Mutating a minibinder against gamma-glutamylcyclotransferase

The target, gamma-glutamylcyclotransferase: MNRERIIKRRVKFSRREHAILEGWRLEFNKVASGKPKEGYANIVREKKGVVEGIIYEIQKTDLKRLDEHEGHLCHYRRMPVRVRLDSGEEVEATTYVAQPWQTSSGLKPSRGYLGHLLEGRDLLPPEYSQWLKRTSTVD

The starting design, a 68-residue minibinder: MERERALFYQAFPRNLTREQFEEMAEYFEREIEEAIRNGDEDSYEALGHGLLSLEAIWEVQQEEEEEQ

Folding the sequences together gives this model.
């Protein structure tokens, strides 16, 4: 997909809110077939874990179009989850989780990739941001 | 229900400057182009999710600023 096609396929998002996903942990274990030591962001179940994220509202038809045009969830699948808003309210959401056979242990993000994730660290709890900064990179 | 909530766990800043948005978008676009050239569907899909999340943050931020 080139930039023009991604922009022209723009999904309409609204209602941006911070949320946490309890019982999961961020891990860089999604394989990259052309980069055998490198991993992308994924989440795994972890009883005491917390994943920091942002929820948006999106039309279901836009989600279906995104799935069809971004490779049909070949490497990621959608999963229903419950998340907690800053108000304390729990709401249902959907998220993307790597297919189990597309994960591997011992992978590390690149410095560039991790650096771009850390661009939002002023919006994250300090403990979560410091934990992300300690992530080893391949380079 | 026609609408649904989607959670993104690639943590991007809530309030991006135009410079930040353009720099981040350029990074993802370059990596996506490389993935396409290499036939790397794994990287293409993961990086695509990142770019879409970035574009969503920017779009919502622009709409919020217009409403104020």

The site spanned strands, helices and loops of the target. The binder laid a short strand between target segments around Tyr56 and Thr94, followed it with a loop, and set two helices against the neighbouring surface. All structures and effects on binding described here were computed, and none was tested by experiment. Each mutant was built on and compared with the current lead, initially the starting design.

1. With p.Ala6Val, the modelled interface improved. This binder strand position kept its backbone hydrogen bond to target Tyr56 and gained packing against target Ile58 and Leu66. Valine favors strands, and its extra methyl groups probably filled nonpolar space that alanine left empty. The mutant became the current lead.

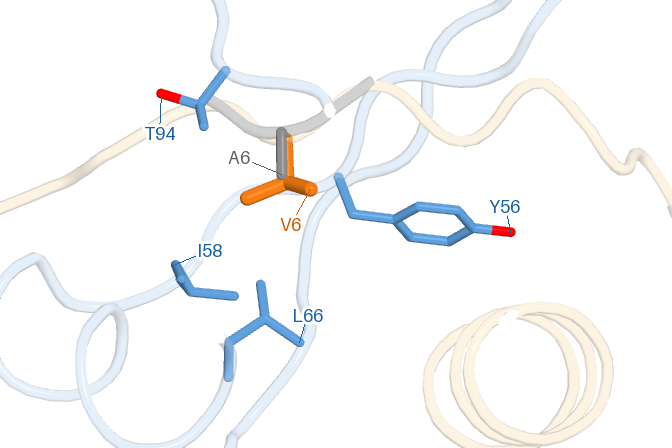
Binder p.Ala6Val with target Tyr56, Ile58, Leu66 and Thr94; close-ups show old side chains gray, new ones orange and target residues blue. Dashes in these pictures mark polar contacts in a single prediction; a bond that most other predictions lack is treated as absent in the text.

2. The mutant p.Tyr27His ranked lower. In the binder's first helix, Tyr27 had packed against target Gly112, Tyr113 and His116 and hydrogen-bonded to the Tyr113 backbone. Histidine yielded no reliable pose; its smaller ring may have fallen short of those partners.

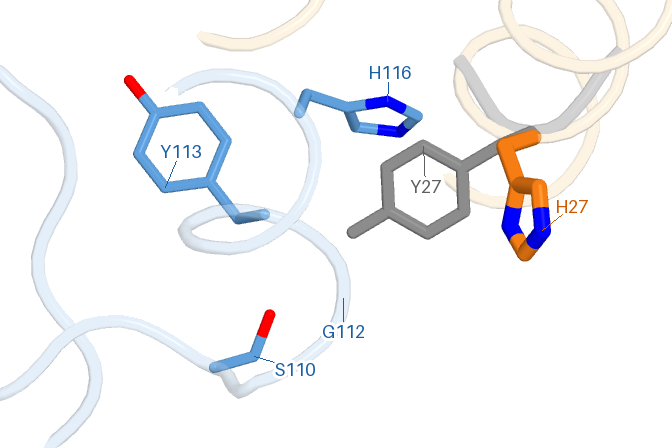
Binder p.Tyr27His with target Gly112, Tyr113 and His116.

3. The pair p.Tyr9Leu + p.Phe12Leu was predicted to be harmful. In the binder's loop, Tyr9 had touched target Leu26, Ala41, Asn42 and Ile43 and hydrogen-bonded to the Tyr96 backbone, while Phe12 lay against target His116 and Leu117. With both rings gone, placement was uncertain, and this mutant could not apportion the blame.

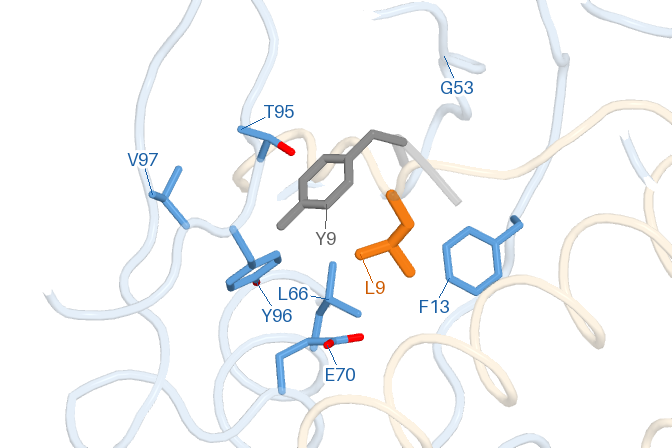
Binder p.Tyr9Leu, overlaid on the earlier pose, with target Thr95, Tyr96 and Val97.

4. The modelled interface deteriorated with p.Tyr27Ile, which could not be docked with confidence. Isoleucine offered neither a flat ring for target His116 nor a hydroxyl for the Tyr113 backbone, suggesting that hydrophobicity alone was insufficient.

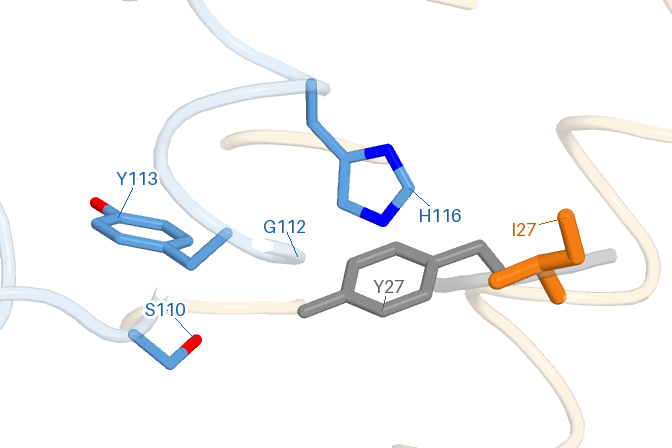
Binder p.Tyr27Ile with target Gly112, Tyr113 and His116.

5. The mutation p.Glu4Leu was predicted to be neutral and was not kept. Both residues, on the binder strand, made a backbone hydrogen bond with target Ile58 and packed against Lys60 and Leu63. The charge here appeared dispensable.

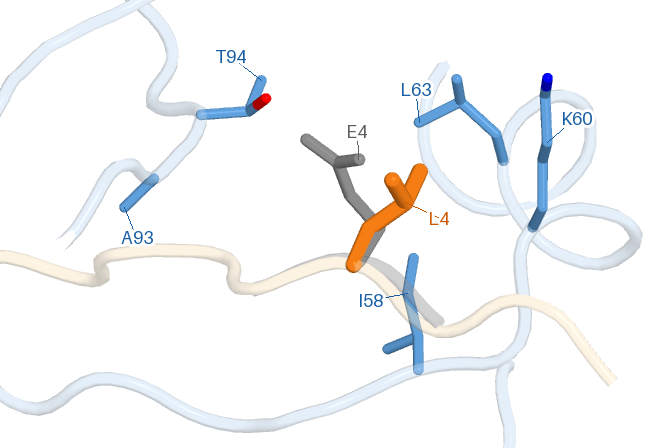
Binder p.Glu4Leu with target Ile58, Lys60 and Leu63.

6. The mutant p.Ala46Leu + p.Glu55Pro ranked far lower. In the binder's second helix, Ala46 had rested on target Tyr40 and Glu55 on target Ile6. No dependable pose emerged. Leucine may have crowded a tight spot, or proline, lacking a backbone NH, may have disrupted the helix.

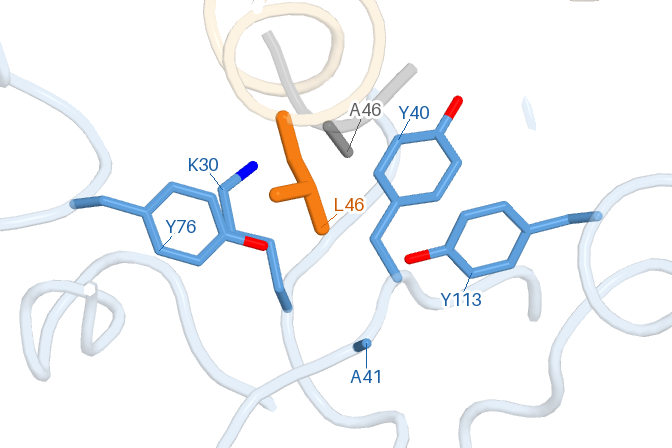
Binder p.Ala46Leu with target Lys30, Tyr40 and Tyr76.

7. With p.Ala11Ser, the ranking was essentially unchanged, and the current lead stayed. Alanine in this binder loop only grazed target Ile54, Leu117 and Leu124. Serine was similarly peripheral, and its hydroxyl found no partner.

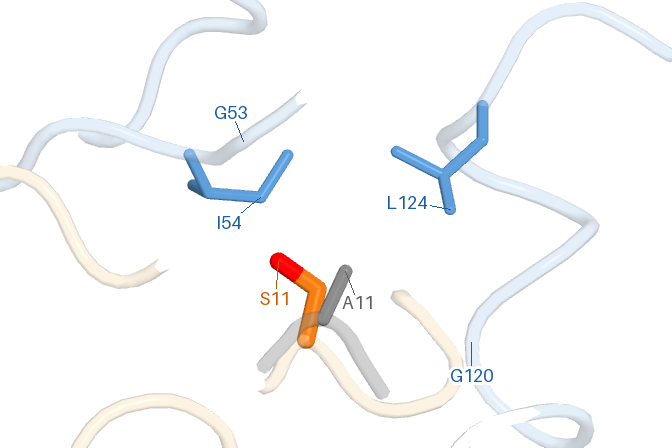
Binder p.Ala11Ser with target Gly53, Ile54 and Leu124.

8. On its own, p.Tyr9Leu ranked lower and left the pose unresolved, so the Phe12 mutation was not needed for a decline. Leucine probably could not match tyrosine's reach across target Leu26, Ala41, Asn42 and Ile43, and it had no hydroxyl for the Tyr96 backbone.

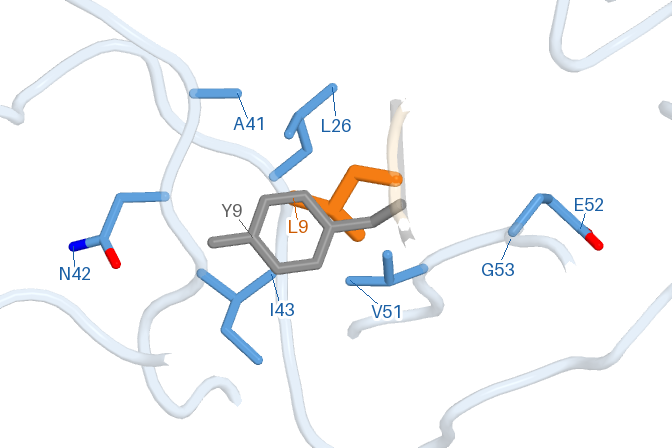
Binder p.Tyr9Leu with target Leu26, Ala41, Asn42 and Ile43.

9. The mutation p.Leu47His was predicted to be helpful and joined Val6 in the current lead. Old and new side chains in the binder's second helix both packed on target Tyr40, while binder Tyr27 and Phe28 lost packing with target Tyr113. The contacts did not explain the gain.

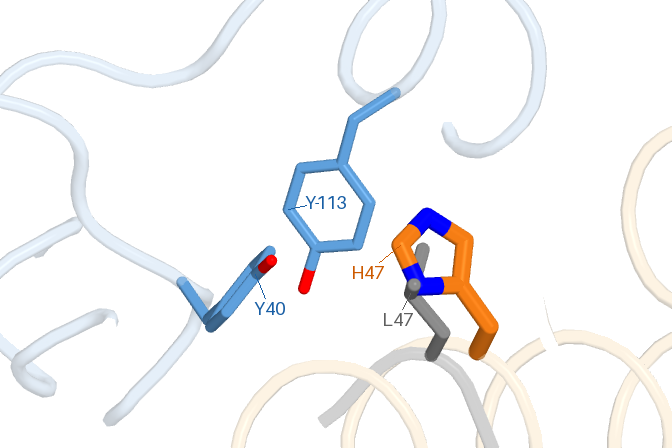
Binder p.Leu47His with target Tyr40 and Tyr113.

10. With p.Leu52Phe, the modelled interface deteriorated. From the binder's second helix, leucine had touched target Arg9, Leu66 and His69; phenylalanine kept these and added Val11 and Phe13. The rigid ring may have strained the fit despite its extra neighbours, and binder Gln10 lost contact with target Leu117.

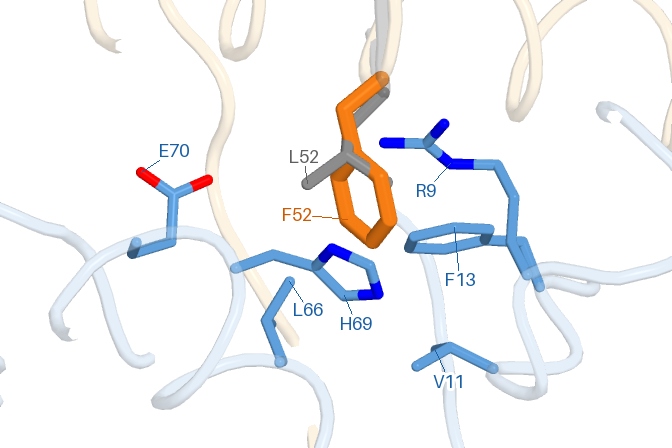
Binder p.Leu52Phe with target Arg9, Val11, Phe13, Leu66 and His69.

11. The mutant p.Ala56Arg ranked much lower. Binder Ala56, in the second helix, had nestled against target Phe13 and Tyr56. Arginine produced no credible pose, plausibly because a long, charged side chain could not fit against those rings.

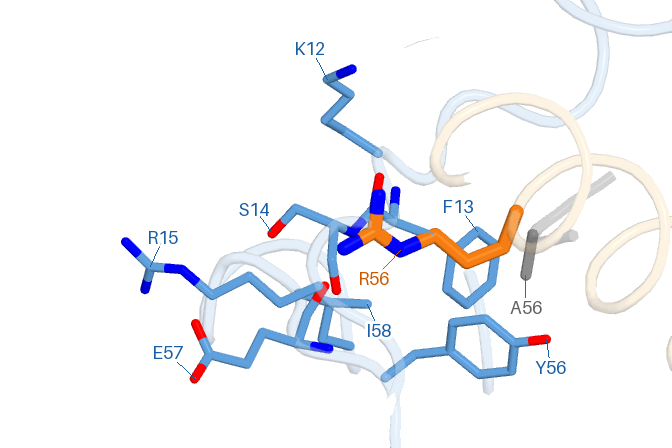
Binder p.Ala56Arg, overlaid on the earlier pose, with target Phe13 and Tyr56.

12. Together, p.Val6Phe + p.Met24Leu were predicted to be harmful. Binder Phe6 kept the backbone bond and its contact with target Leu66, but traded Ile58 for Leu63, Thr94, Thr95 and Tyr96. In the binder's first helix, Leu24 retained methionine's packing on target His116 and Glu119. The ring may have been oversized, though neither mutation was tested alone.

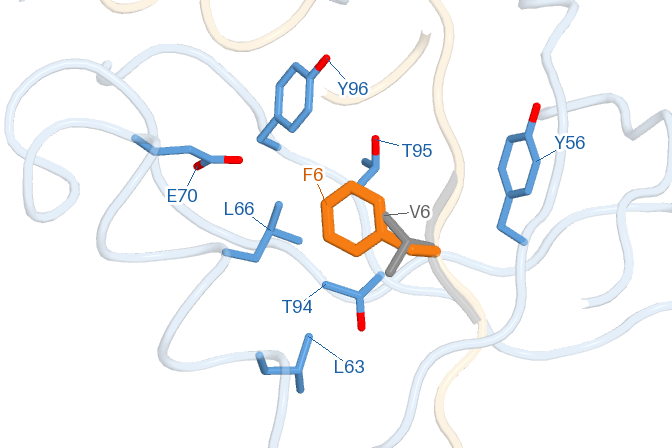
Binder p.Val6Phe with target Leu63, Leu66, Thr94 and Tyr96.

13. The pair p.Ser43Val + p.Ser53Asp ranked lower. Both serines in the binder's second helix had made only glancing contact. Val43 packed on target Lys35 and Asp53 hydrogen-bonded to target Tyr56, while binder Glu59 lost its bond to the target Phe13 backbone. Neither residue is a strong helix former, but the contacts left the cause unclear.

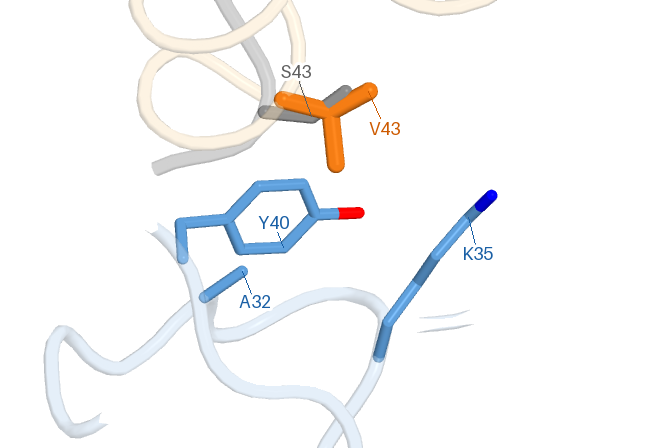
Binder p.Ser43Val with target Ala32, Lys35 and Tyr40.

14. The modelled interface improved with p.Ala11Asn + p.Ile57Thr, and both were carried forward. Two marginal binder positions became engaged: Asn11 in the loop packed on target Ile54, and Thr57 in the second helix hydrogen-bonded to target Arg16. Longer reach and a new hydroxyl may each have helped, but their shares could not be separated.

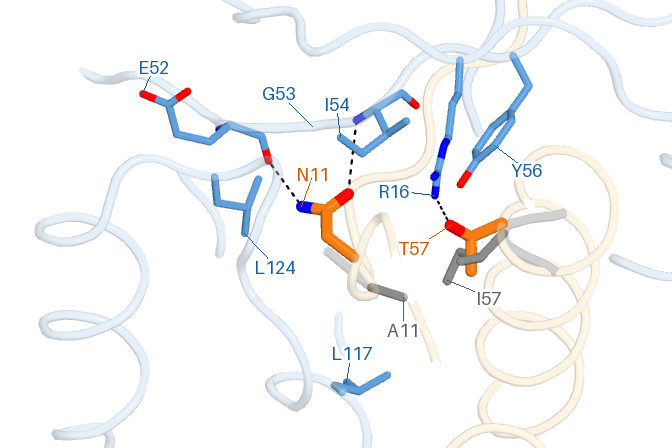
Binder p.Ala11Asn + p.Ile57Thr with target Arg16, Ile54 and Tyr56.

15. The mutant p.Arg3Phe ranked higher and became the current lead. The binder strand gave up a hydrogen bond to target Ser14 and a salt bridge to Glu57 for packing on Ile58 and Gln59. Elsewhere, binder Asn11 gained a backbone bond with target Gly120, while binder Thr57 lost its bond to target Arg16. Nonpolar packing may have outweighed polar pairs that compete with water.

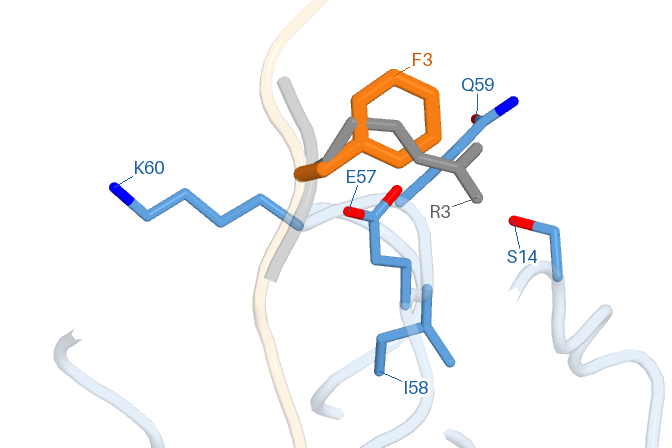
Binder p.Arg3Phe with target Ser14, Glu57, Ile58 and Gln59.

16. With p.Met24Arg, the modelled interface deteriorated sharply. Binder Met24 had packed against target His116 and Glu119; arginine formed a salt bridge with Glu119 but lost that packing. Binder Arg14 also came near the like charge of target Arg16. The new ion pair apparently could not replace nonpolar contact.

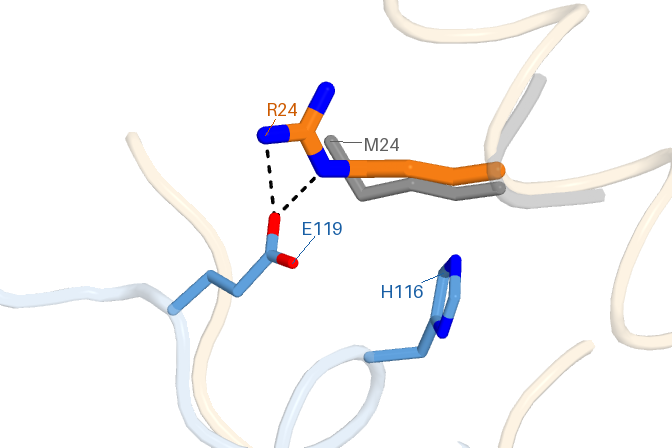
Binder p.Met24Arg with target His116 and Glu119.

17. The combination p.Tyr27Phe + p.Glu41Lys was predicted to be harmful. Binder Phe27 preserved the ring's packing but lacked the hydrogen bond to the target Tyr113 backbone. In the binder's second helix, Lys41 only brushed target His75, where glutamate had packed. A role for the hydroxyl fitted all three Tyr27 replacements, although Lys41 may have contributed.

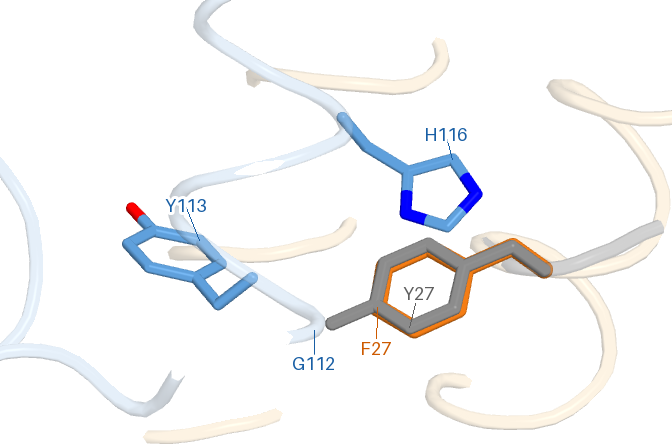
Binder p.Tyr27Phe with target Gly112, Tyr113 and His116.

18. The mutant p.Glu45Thr ranked lower. From the binder's second helix, Glu45 had packed on target Gly71, His75 and Tyr76 and hydrogen-bonded to the backbones of the latter two. Threonine packed on target Glu70 and Tyr76 but made neither bond, probably being too short.

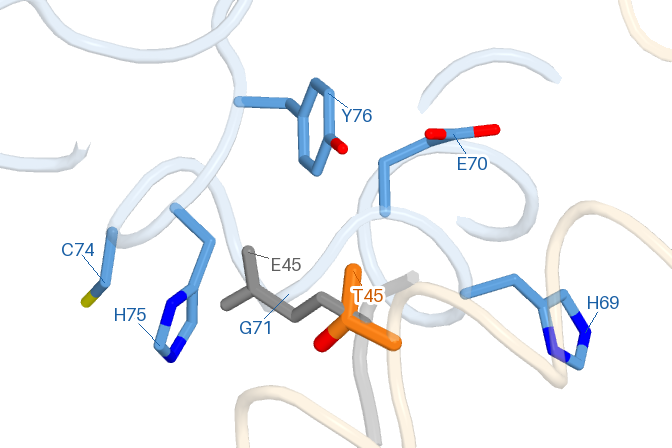
Binder p.Glu45Thr with target Glu70, Gly71, His75 and Tyr76.

The best design carried p.Arg3Phe + p.Ala6Val + p.Ala11Asn + p.Leu47His + p.Ile57Thr. It ranked far higher than the start, with a confidently predicted interface.

Its sequence: MEFERVLFYQNFPRNLTREQFEEMAEYFEREIEEAIRNGDEDSYEAHGHGLLSLEATWEVQQEEEEEQ

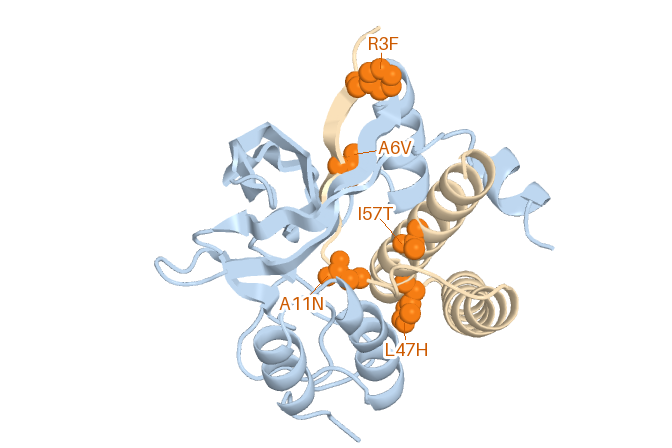
The final complex, target pale blue and binder pale orange, with side chains that differ from the start as orange spheres.

The predictions favored a binder strand paired with the target backbone at Ile54, Tyr56, Ile58 and Thr94, carrying an aromatic ring at binder position 3 and a compact nonpolar side chain at 6. They favored tyrosines at binder positions 9 and 27, combining ring packing with bonds to the target Tyr96 and Tyr113 backbones, and a glutamate at 45 long enough to reach the backbone of target His75 and Tyr76. Nonpolar packing suited binder position 24, leucine 52, and a small residue 56. Binder His47 and the Asn11 and Thr57 pair were also preferred, for less certain reasons.

The changes to avoid, by these predictions, were replacing either key tyrosine, shortening Glu45, enlarging Leu52 and, especially, placing arginine at binder position 24 or 56. Phenylalanine at 6, leucine at 46 and proline at 55 were suspect, though each was seen only alongside another mutation.